Antibody variants against ribosomal protein uL14

A lysine on one strand of the target pointed its charge toward a glutamate from each chain of the antibody. The target was large ribosomal subunit protein uL14 from Rickettsia bellii, and the binder was an Fv, comprising heavy chain (HC) and light chain (LC) variable domains. All structures and binding effects here came from calculation, not experiment.

Target sequence: MIQMQSILEVADNSGAKKVMCIKVLGGSHHMVAKLGDVIVVSIKEAIPGGKVKKGDVYKGVIVRTKTGVVRADGSTIKFDKNALVLLNKQDEPIGTRVFGPVTRELRAKKYVRIMSLAEEVL

Starting binder: VH: QVQLVQSGAEVKKPGASVKVSCKGSGYTSTFYLEHWVRQAPGQRLEWIGEILTAFDLTYYNQKFKGRVTLTVDISASTAYMELSSLRSEDTAVYYCARTYFEEDSRQRMAVWGQGTLVTVSS VL: DVVMTQSPLSLPVTPGEPASISCRSSQSLVQSDGNIFLNWYLQKPGQSPQLLIYGASNRFSGVPDRFSGSGSGTDFTLKISRVEAEDVGVYYCMQTYQEPFTFGQGTKVEIK

Predicted starting complex, target first:
């Protein structure tokens, strides 16, 4: 589960490496985010010369979680790390590539473009 | 190092509107959370709402929703709070405050403006 | 909304003596990972509030070590080990656990 202060890896080529959750979207009392949810993050680590810099604030969509997702057949897909893809003001990916696997649950969340940028959809 | 300078005191009649400005200076990210807080004479601090400058994303205390509008001019590093349909109980000092995310994000509202007295005369 | 309740509301103190301020919240401010979302602010006479303590127990940069915060769950305490004349003002706790952020009533600390 993702909440305030959670650290996530960045699963795109935006130049950000690590981010921290500073706000969970979804209205009053929404405290926890799951795979496919949008959160507000601050950049904690970025490569020099990238599209983003440390301390900047972005929205991001969660593409992998340690707690994972449970499917209708009872199976669970979990990941070793929490990861997200950074979004611009238009809710589009900032990067042009998505690293590592994502899940088909992103389709129901309108993030088909992120799925198209990923090498693997579980 | 960051300083917030607010617009000067205002005297208004009931039913009018007021727009308070908050200009930032110093070397900092253009992405931050701008908060507004008021303090009626002899009363506790009261959080009005916030705007995340990167996305014009606002969150209002429900007490003020419908009467308050928060905006930002990123190029001028200036935030605005407009409060409409003023009542005598809106007489207060209005503060802007900022959260920057380079440090621990729990350091909410670490930088404050000097305050703007708004007086609503019956 | 989370209701914050401070006690006492008025705290006259003798310089050099300790002071203690209590803050209670209507619900837990502790996240499942142990992080605590409770801040303390001081508003000196005629000034804007200033951050003293964040996350219940962490001193903000430049805050003297005579200030300490403690507590968890719904009960929090700010202590001043030896009150100085410059410490007078109104102390507020504020929760940052969920929006809207809410403040306690304030505790006015003054020299008697």
């Amino acid at each position: 589960m993702i909440q305030m202060q959670s650290i996530l890896e960045v699963a795109d080529n935006s130049g950000a490496k690590k981010v921290m959750c500073i706000k969970v979207l979804g209205g009053s009392h929404h405290m926890v985010a799951k795979l496919g949810d949008v959160i507000v993050v601050s950049i904690k680590e970025a490569i020099p010369g990238g599209k983003v810099k440390k301390g900047d604030v972005y929205k991001g969509v969660i593409v992998r979680t340690k707690t994972g997702v449970v499917r209708a057949d009872g199976s669970t897909i979990k990941f070793d790390k929490n990861a997200l893809v950074l979004l611009n003001k238009q809710d589009e990916p900032i990067g042009t590539r998505v690293f590592g696997p994502v899940t088909r649950e992103l389709r129901a969340k309108k993030y088909v473009r992120i799925m198209s940028l990923a090498e693997e959809v579980l | 190092q960051v300083q917030l300078v607010q617009s000067g005191a205002e005297v208004k009649k009931p039913g009018a509107s007021v727009k308070v400005s908050c200009k930032g200076s110093g070397y900092t990210s253009t992405f931050y959370l701008e908060h507004w807080v008021r303090q009626a004479p002899g009363q506790r601090l009261e959080w009005i709402g916030e705007i995340l400058t990167a996305f014009d994303l606002t969150y209002y205390n429900q007490k003020f929703k419908g009467r308050v509008t928060l905006t930002v001019d990123i190029s001028a590093s200036t935030a605005y709070m407009e409060l409409s349909s003023l009542r005598s109980e809106d007489t207060a000092v209005y503060y802007c405050a900022r959260t920057y995310f380079e440090e621990d994000s729990r350091q909410r509202m670490a930088v404050w403006g000097q305050g703007t007295l708004v007086t609503v005369s019956s | 909304d989370v209701v914050m309740t401070q006690s006492p509301l008025s705290l006259p103190v003798t310089p050099g003596e300790p002071a203690s301020i209590s803050c209670r919240s209507s619900q837990s401010l502790v996240q499942s990972d142990g992080n605590i979302f409770l801040n303390w602010y001081l508003q000196k006479p005629g000034q804007s509030p200033q951050l003293l303590i964040y996350g219940a127990s962490n001193r903000f940069s430049g805050v003297p070590d005579r200030f300490s915060g403690s507590g968890s769950g719904t009960d929090f305490t700010l202590k001043i080990s030896r009150v100085e004349a410059e410490d007078v003002g109104v102390y507020y706790c504020m929760q940052t656990y969920q929006e809207p952020f809410t403040f306690g009533q304030g505790t006015k600390v003054e020299i008697k």

Numbering runs sequentially along each chain, not by an antibody scheme. Binder residues carry HC or LC, and all others belong to the target. The lysine was Lys23, and its partners were HC Glu50 and LC Glu99. Elsewhere, the heavy chain covered the strands around Val57, and the light chain lay along Gln3, Met4 and Gln5. Each candidate was made from, and compared with, the best design so far, called the baseline.

The first candidate combined HC E102L and LC Q31N. The glutamate had rested on Gly55, while the glutamine had touched Gln3 and hydrogen-bonded to the Met4 backbone. The binder ended up with about the same predicted affinity. Both new residues reproduced those contacts, suggesting that neither the acid's charge nor the amide's full reach was essential.

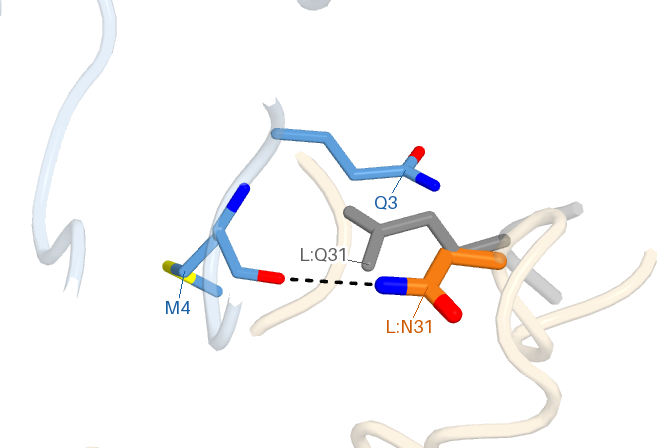
LC Q31N beside Gln3 and Met4, with the old side chain gray, the new one orange and target residues blue. Only one of the repeated predictions is pictured each time, with dashes for its possible hydrogen bonds; some don't hold up in repeat predictions, and the text doesn't count them.

HC S105P replaced a serine in CDR-H3, the third heavy-chain binding loop, that hydrogen-bonded to Gln5. This form was predicted to grip the target just as tightly. Proline lay against Met4, Gln5, Met20 and Ile22, while HC Arg108 lost its hydrogen bond to the Ile22 backbone. Added packing may have balanced the polar losses.

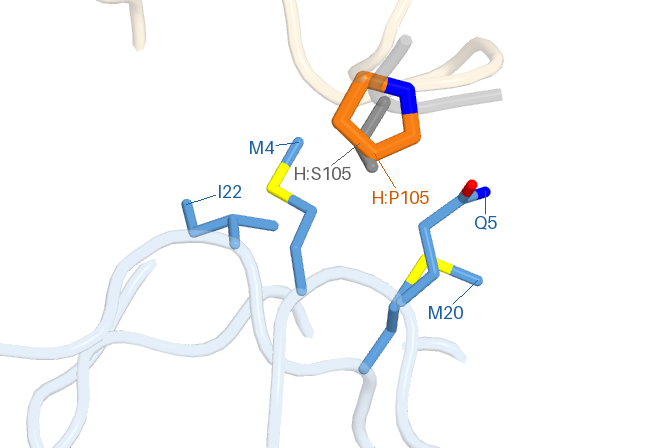
HC S105P with target Met4, Gln5, Met20 and Ile22.

HC R106D and LC D33E changed an arginine lying against Gln5 and a CDR-L1 aspartate that only grazed Gln3 and Met4. Their computed effect on binding was favorable, and both entered the baseline. HC Asp106 touched Gln5 and Met20, LC Glu33 reached Ser6 and hydrogen-bonded to Asn82, and HC Asp104 gained a salt bridge to Lys54. A more acidic loop plausibly suited the nearby target lysines, though neither replacement could be credited alone.

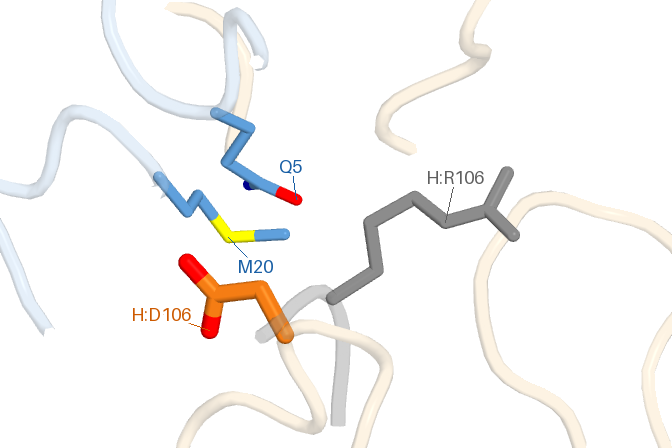
HC R106D near target Gln5 and Met20, with the old binder overlaid on the new pose.

LC E99L removed the CDR-L3 glutamate that formed a salt bridge with Lys23. In the model, the binder ended up binding about as well as before, so the glutamate stayed. The leucine's backbone hydrogen-bonded to His30, and HC Leu52 and HC Tyr59 settled against Lys23. HC Glu50 may have sufficed to balance the lysine's charge.

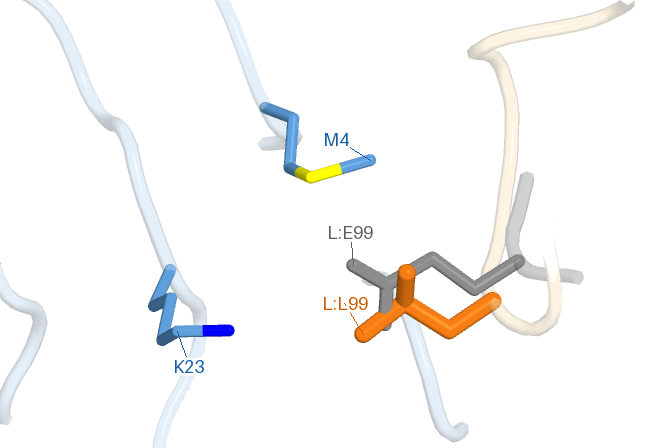
LC E99L with target Met4 and Lys23.

HC E102R and HC R108S altered a glutamate at the fringe of Lys54 and Gly55 and the arginine bonded to the Ile22 backbone. This form probably gripped less tightly, although the prediction was uncertain. HC Arg102 made a backbone hydrogen bond to Lys44, HC Ser108 found no lasting contact, and Lys54 switched from HC Asp104 to HC Glu103. Moving a positive charge along the loop may have disturbed its arrangement.

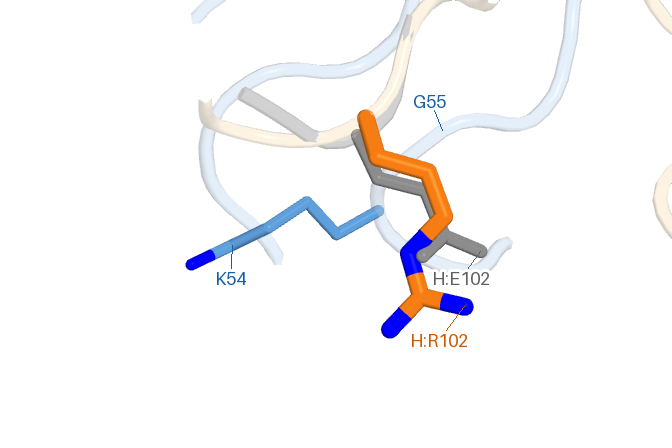
HC E102R with target Lys54 and Gly55.

HC Y59T and LC Y97I replaced tyrosines, the first resting on Ser28, the second touching Met31 and hydrogen-bonding to Gln3. The predicted effect was neutral. HC Thr59 hydrogen-bonded to Lys23, and LC Ile97 kept the Met31 contact without the bond to Gln3. Smaller side chains apparently could stand in for these rings.

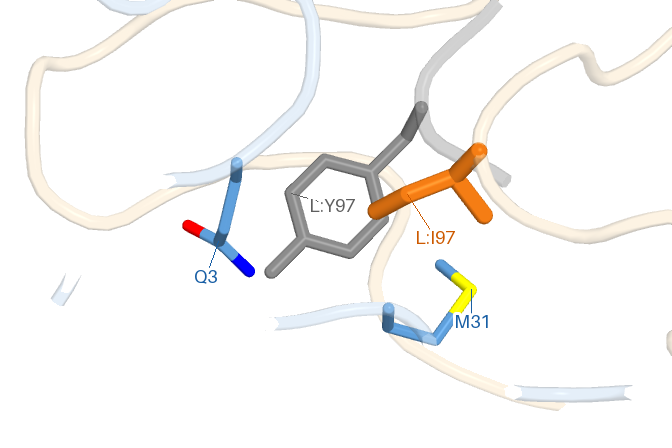
LC Y97I with target Gln3 and Met31.

HC E50Q and LC E99Y put uncharged residues in place of both glutamates paired with Lys23. The binder ended up with far worse predicted binding, and no reliable arrangement of the complex emerged. Since losing LC Glu99 alone had been tolerated, leaving the lysine with no acidic partner was a plausible cause, though the tyrosine's bulk could also have mattered.

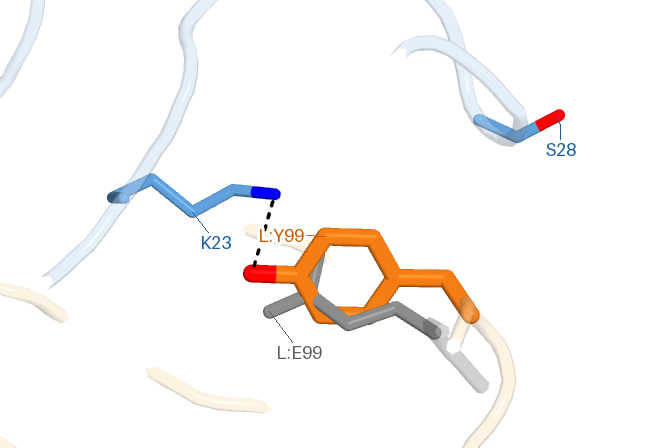
LC E99Y near target Lys23 and Ser28, with the old binder overlaid on the new pose.

HC R108F and LC Y97F replaced the arginine bonded to the Ile22 backbone and the tyrosine that met Gln3 and Met31. This form was predicted to grip much less tightly. HC Phe108 lay on Met4, and LC Phe97 touched Gln3 and bonded to it through its backbone. Meanwhile, HC Phe55 left Tyr58 and HC Phe101 left Val57, suggesting a wider disturbance of the fit. Both candidates lacking HC Arg108 had now fared poorly, but neither isolated its role.

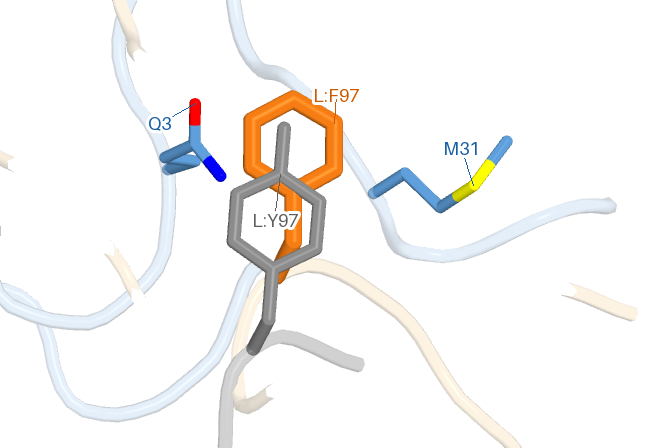
LC Y97F with target Gln3 and Met31.

HC F31D exchanged a CDR-H1 phenylalanine, which lay against Asp56 and Val57, for a small acid. The computed effect was slightly favorable, and the replacement was carried forward. The aspartate still touched Val57 and added a hydrogen bond to its backbone. An exposed backbone amide is a good partner for a carboxylate, although repulsion from nearby Asp56 may have limited the gain.

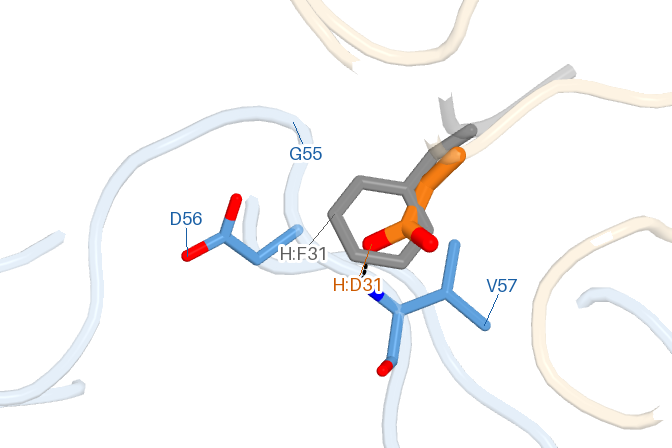
HC F31D with target Gly55, Asp56 and Val57.

HC D106E lengthened an aspartate that, in this baseline, touched Gln5 and formed a salt bridge with Lys44. The binder ended up binding worse in the prediction. Glutamate kept the bridge, touched Met20 and hydrogen-bonded to Ser42, but HC Phe101 lost its backbone bond to Lys44 and HC Asp104 parted from Lys54. Accommodating the extra methylene may have displaced its neighbors.

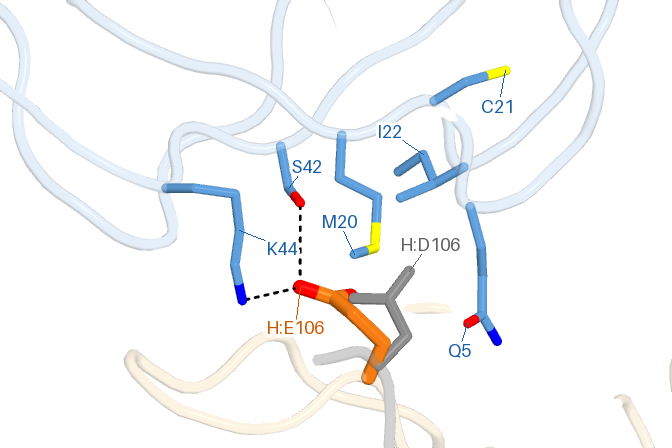
HC D106E with target Gln5, Met20, Ser42 and Lys44.

HC D104W put a large aromatic in place of the aspartate paired with Lys54. This form was expected to hold the target less tightly. Tryptophan spread across Ile7, Lys18, Lys44 and Glu45, but the salt bridge was gone. Covering a mostly charged surface presumably did not repay the loss of a complementary charge.

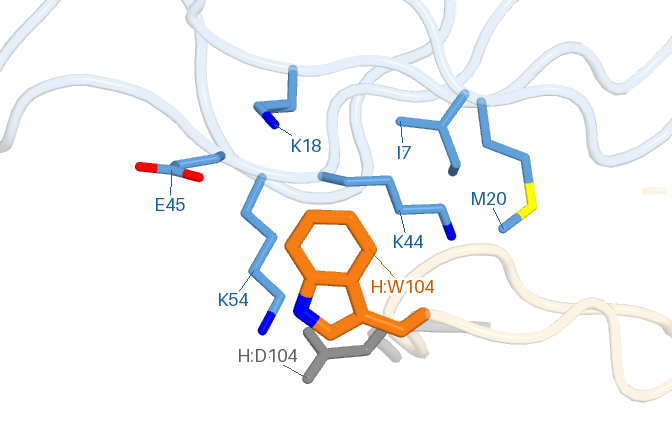
HC D104W with target Ile7, Lys18, Lys44, Glu45 and Lys54.

LC Q31Y and LC F37Y both lay in CDR-L1. The glutamine had touched Gln3 and hydrogen-bonded to Ser6 and the Met4 backbone, while the phenylalanine had covered Met4 and Gln5. The modelled effect on binding was neutral. LC Tyr31 lay against Gln3, Met31 and Val32, and LC Tyr37 now bonded to the Met4 backbone, perhaps taking over part of the glutamine's job.

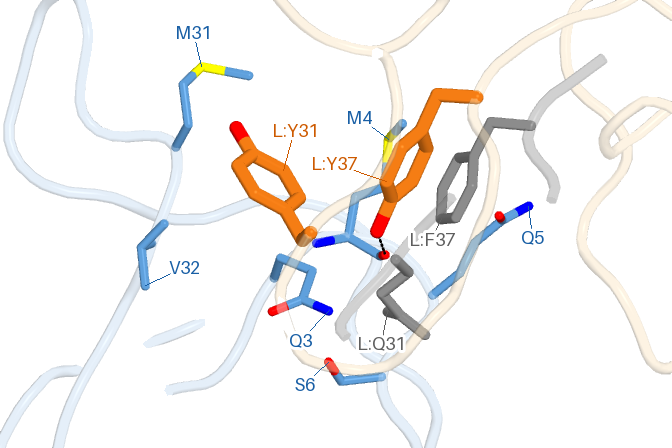
LC Q31Y and LC F37Y with target Gln3, Met4, Gln5, Ser6, Met31 and Val32.

HC D106I and LC Q31L substituted hydrophobic residues for the aspartate at Gln5 and Lys44 and the glutamine at Gln3, Met4 and Ser6. Predicted binding ended up about where it had been. The isoleucine contacted Gln5, Met20 and Ile22 and made a backbone bond to Gln5, while the leucine retained only Gln3. Nonpolar packing may have offset the lost salt bridge and hydrogen bonds.

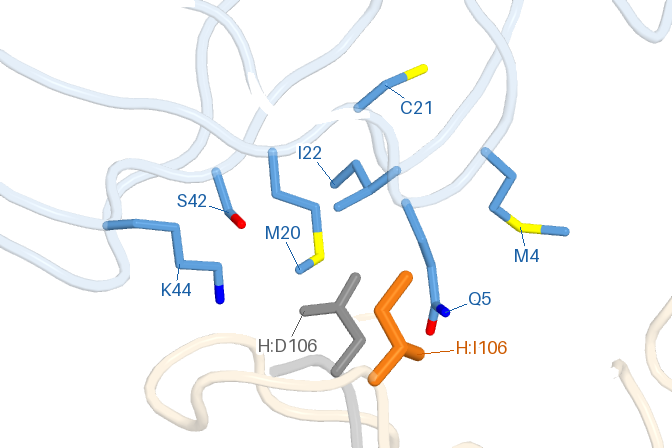
HC D106I with target Gln5, Met20, Ile22 and Lys44.

LC E99K reversed the charge of a glutamate paired with Lys23. This form gripped less tightly in the calculation. The new lysine sat close to Lys23, and the salt bridge from HC Glu50 disappeared too. Repulsion would explain why this position had accepted leucine but not lysine.

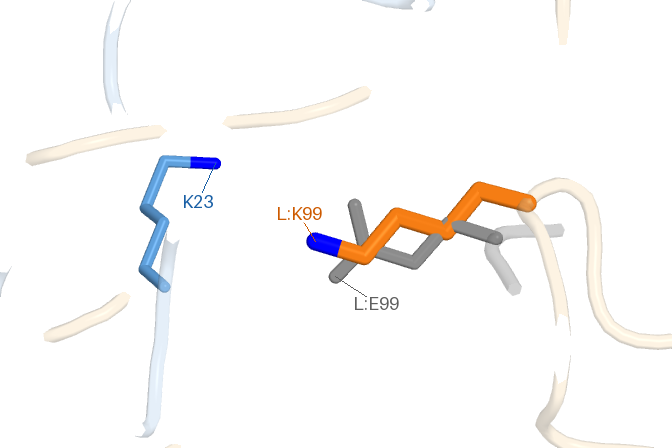
LC E99K with target Lys23.

HC L52I and LC T96G changed a CDR-H2 leucine that skimmed Val40 and Val57 and a CDR-L3 threonine that hardly reached Met4. The predicted effect was favorable, and the pair joined the baseline. HC Ile52 leaned on Lys23, LC Gly96 remained marginal, and LC Ser32 gained contact with Met1, while HC Arg108 lost its bond to Ile22. The branched isoleucine may have fitted better, or glycine may have let its loop settle; the pairing left this unresolved.

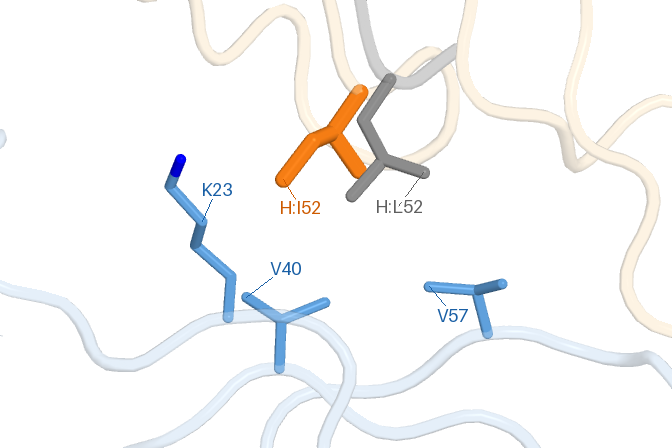
HC L52I with target Lys23, Val40 and Val57.

HC S105P came up again, now in a baseline where the serine only brushed Met20. The binder ended up with much the same computed affinity. This time proline made no persistent contact, and HC Glu103 and HC Asp104 lost their links to Lys44 and Lys54, respectively. The contacts did not explain why those losses cost so little.

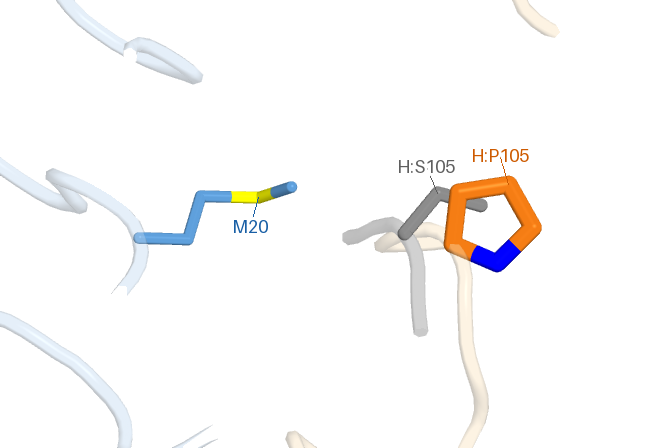
HC S105P with target Met20.

HC F55L and LC E33D shortened a CDR-H2 phenylalanine spanning Val40, Val57, Tyr58 and Lys59 and a glutamate hydrogen-bonded to Ser6. This form was predicted to hold on about as tightly. The leucine kept all but Val57, while the aspartate withdrew to the edge of Gln3 and Met4. Leucine apparently supplied enough hydrophobic surface, and the Ser6 bond seemed dispensable here.

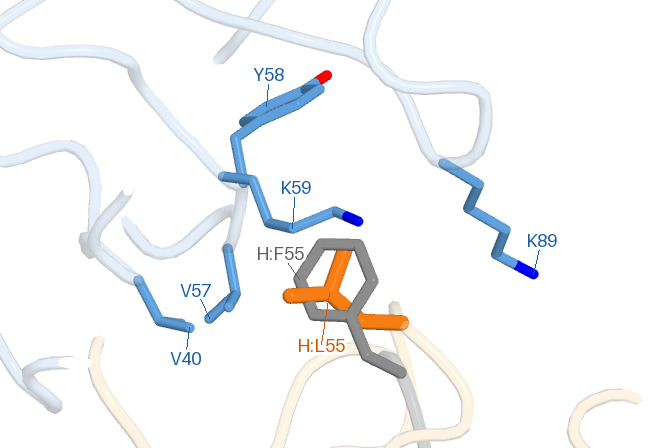
HC F55L with target Val40, Val57, Tyr58, Lys59 and Lys89.

HC F55L was then paired with LC G96A, replacing the same ring and the glycine that scarcely met Met4. The computed effect was neutral, leaving the baseline unchanged. Leucine again covered Val40, Tyr58 and Lys59, and alanine stayed peripheral, suggesting there was room for a methyl group.

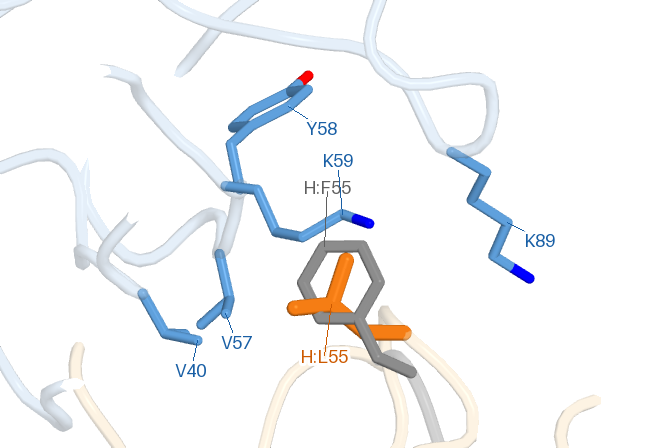
HC F55L beside target Val40, Val57, Tyr58, Lys59 and Lys89.

HC E102D shortened the glutamate on the outskirts of Lys54 and Gly55. The binder ended up, by prediction, binding about as well as before, and the replacement was not kept. Aspartate was similarly detached, so side-chain length probably mattered little there.

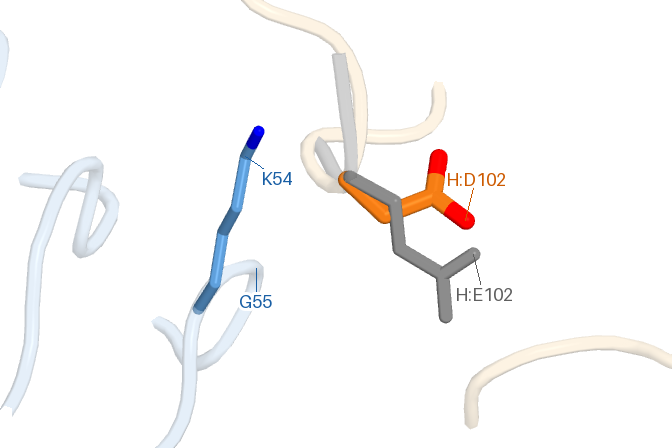
HC E102D with target Lys54 and Gly55.

The best design overall carried HC F31D, HC L52I, HC R106D, LC D33E and LC T96G. It was predicted to bind far better than the start, with a confidently modelled interface.

Final binder: VH: QVQLVQSGAEVKKPGASVKVSCKGSGYTSTDYLEHWVRQAPGQRLEWIGEIITAFDLTYYNQKFKGRVTLTVDISASTAYMELSSLRSEDTAVYYCARTYFEEDSDQRMAVWGQGTLVTVSS VL: DVVMTQSPLSLPVTPGEPASISCRSSQSLVQSEGNIFLNWYLQKPGQSPQLLIYGASNRFSGVPDRFSGSGSGTDFTLKISRVEAEDVGVYYCMQGYQEPFTFGQGTKVEIK

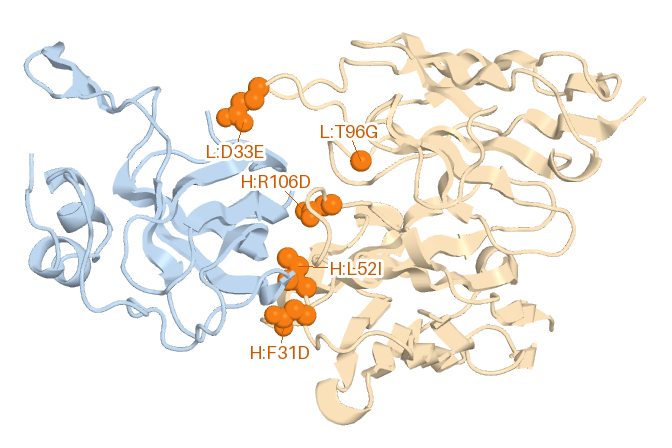
The whole final complex, with the target pale blue, the binder pale orange and side chains that differ from the start as orange spheres.

Taken together, the predictions favored acids facing the target's lysines: HC Glu50 and LC Glu99 at Lys23, and HC Asp104 at Lys54. They favored hydrophobic cover on the strands, from HC Phe101 over Ile22 and Val57 and from phenylalanine or leucine at HC 55, with HC Asp31 bonding to the Val57 backbone. Isoleucine at HC 52 together with a small residue at LC 96 also did well. Along the target's N-terminal stretch, LC 31, 32, 33 and 37 supplied hydrogen bonds and packing, with some latitude in side chain. HC 106 suited aspartate, or isoleucine in a paired replacement, but not glutamate. The changes to avoid, on these predictions, were removing both acids from around Lys23, placing a positive charge beside it, trading HC Asp104 for aromatic bulk and, less certainly, replacing HC Arg108.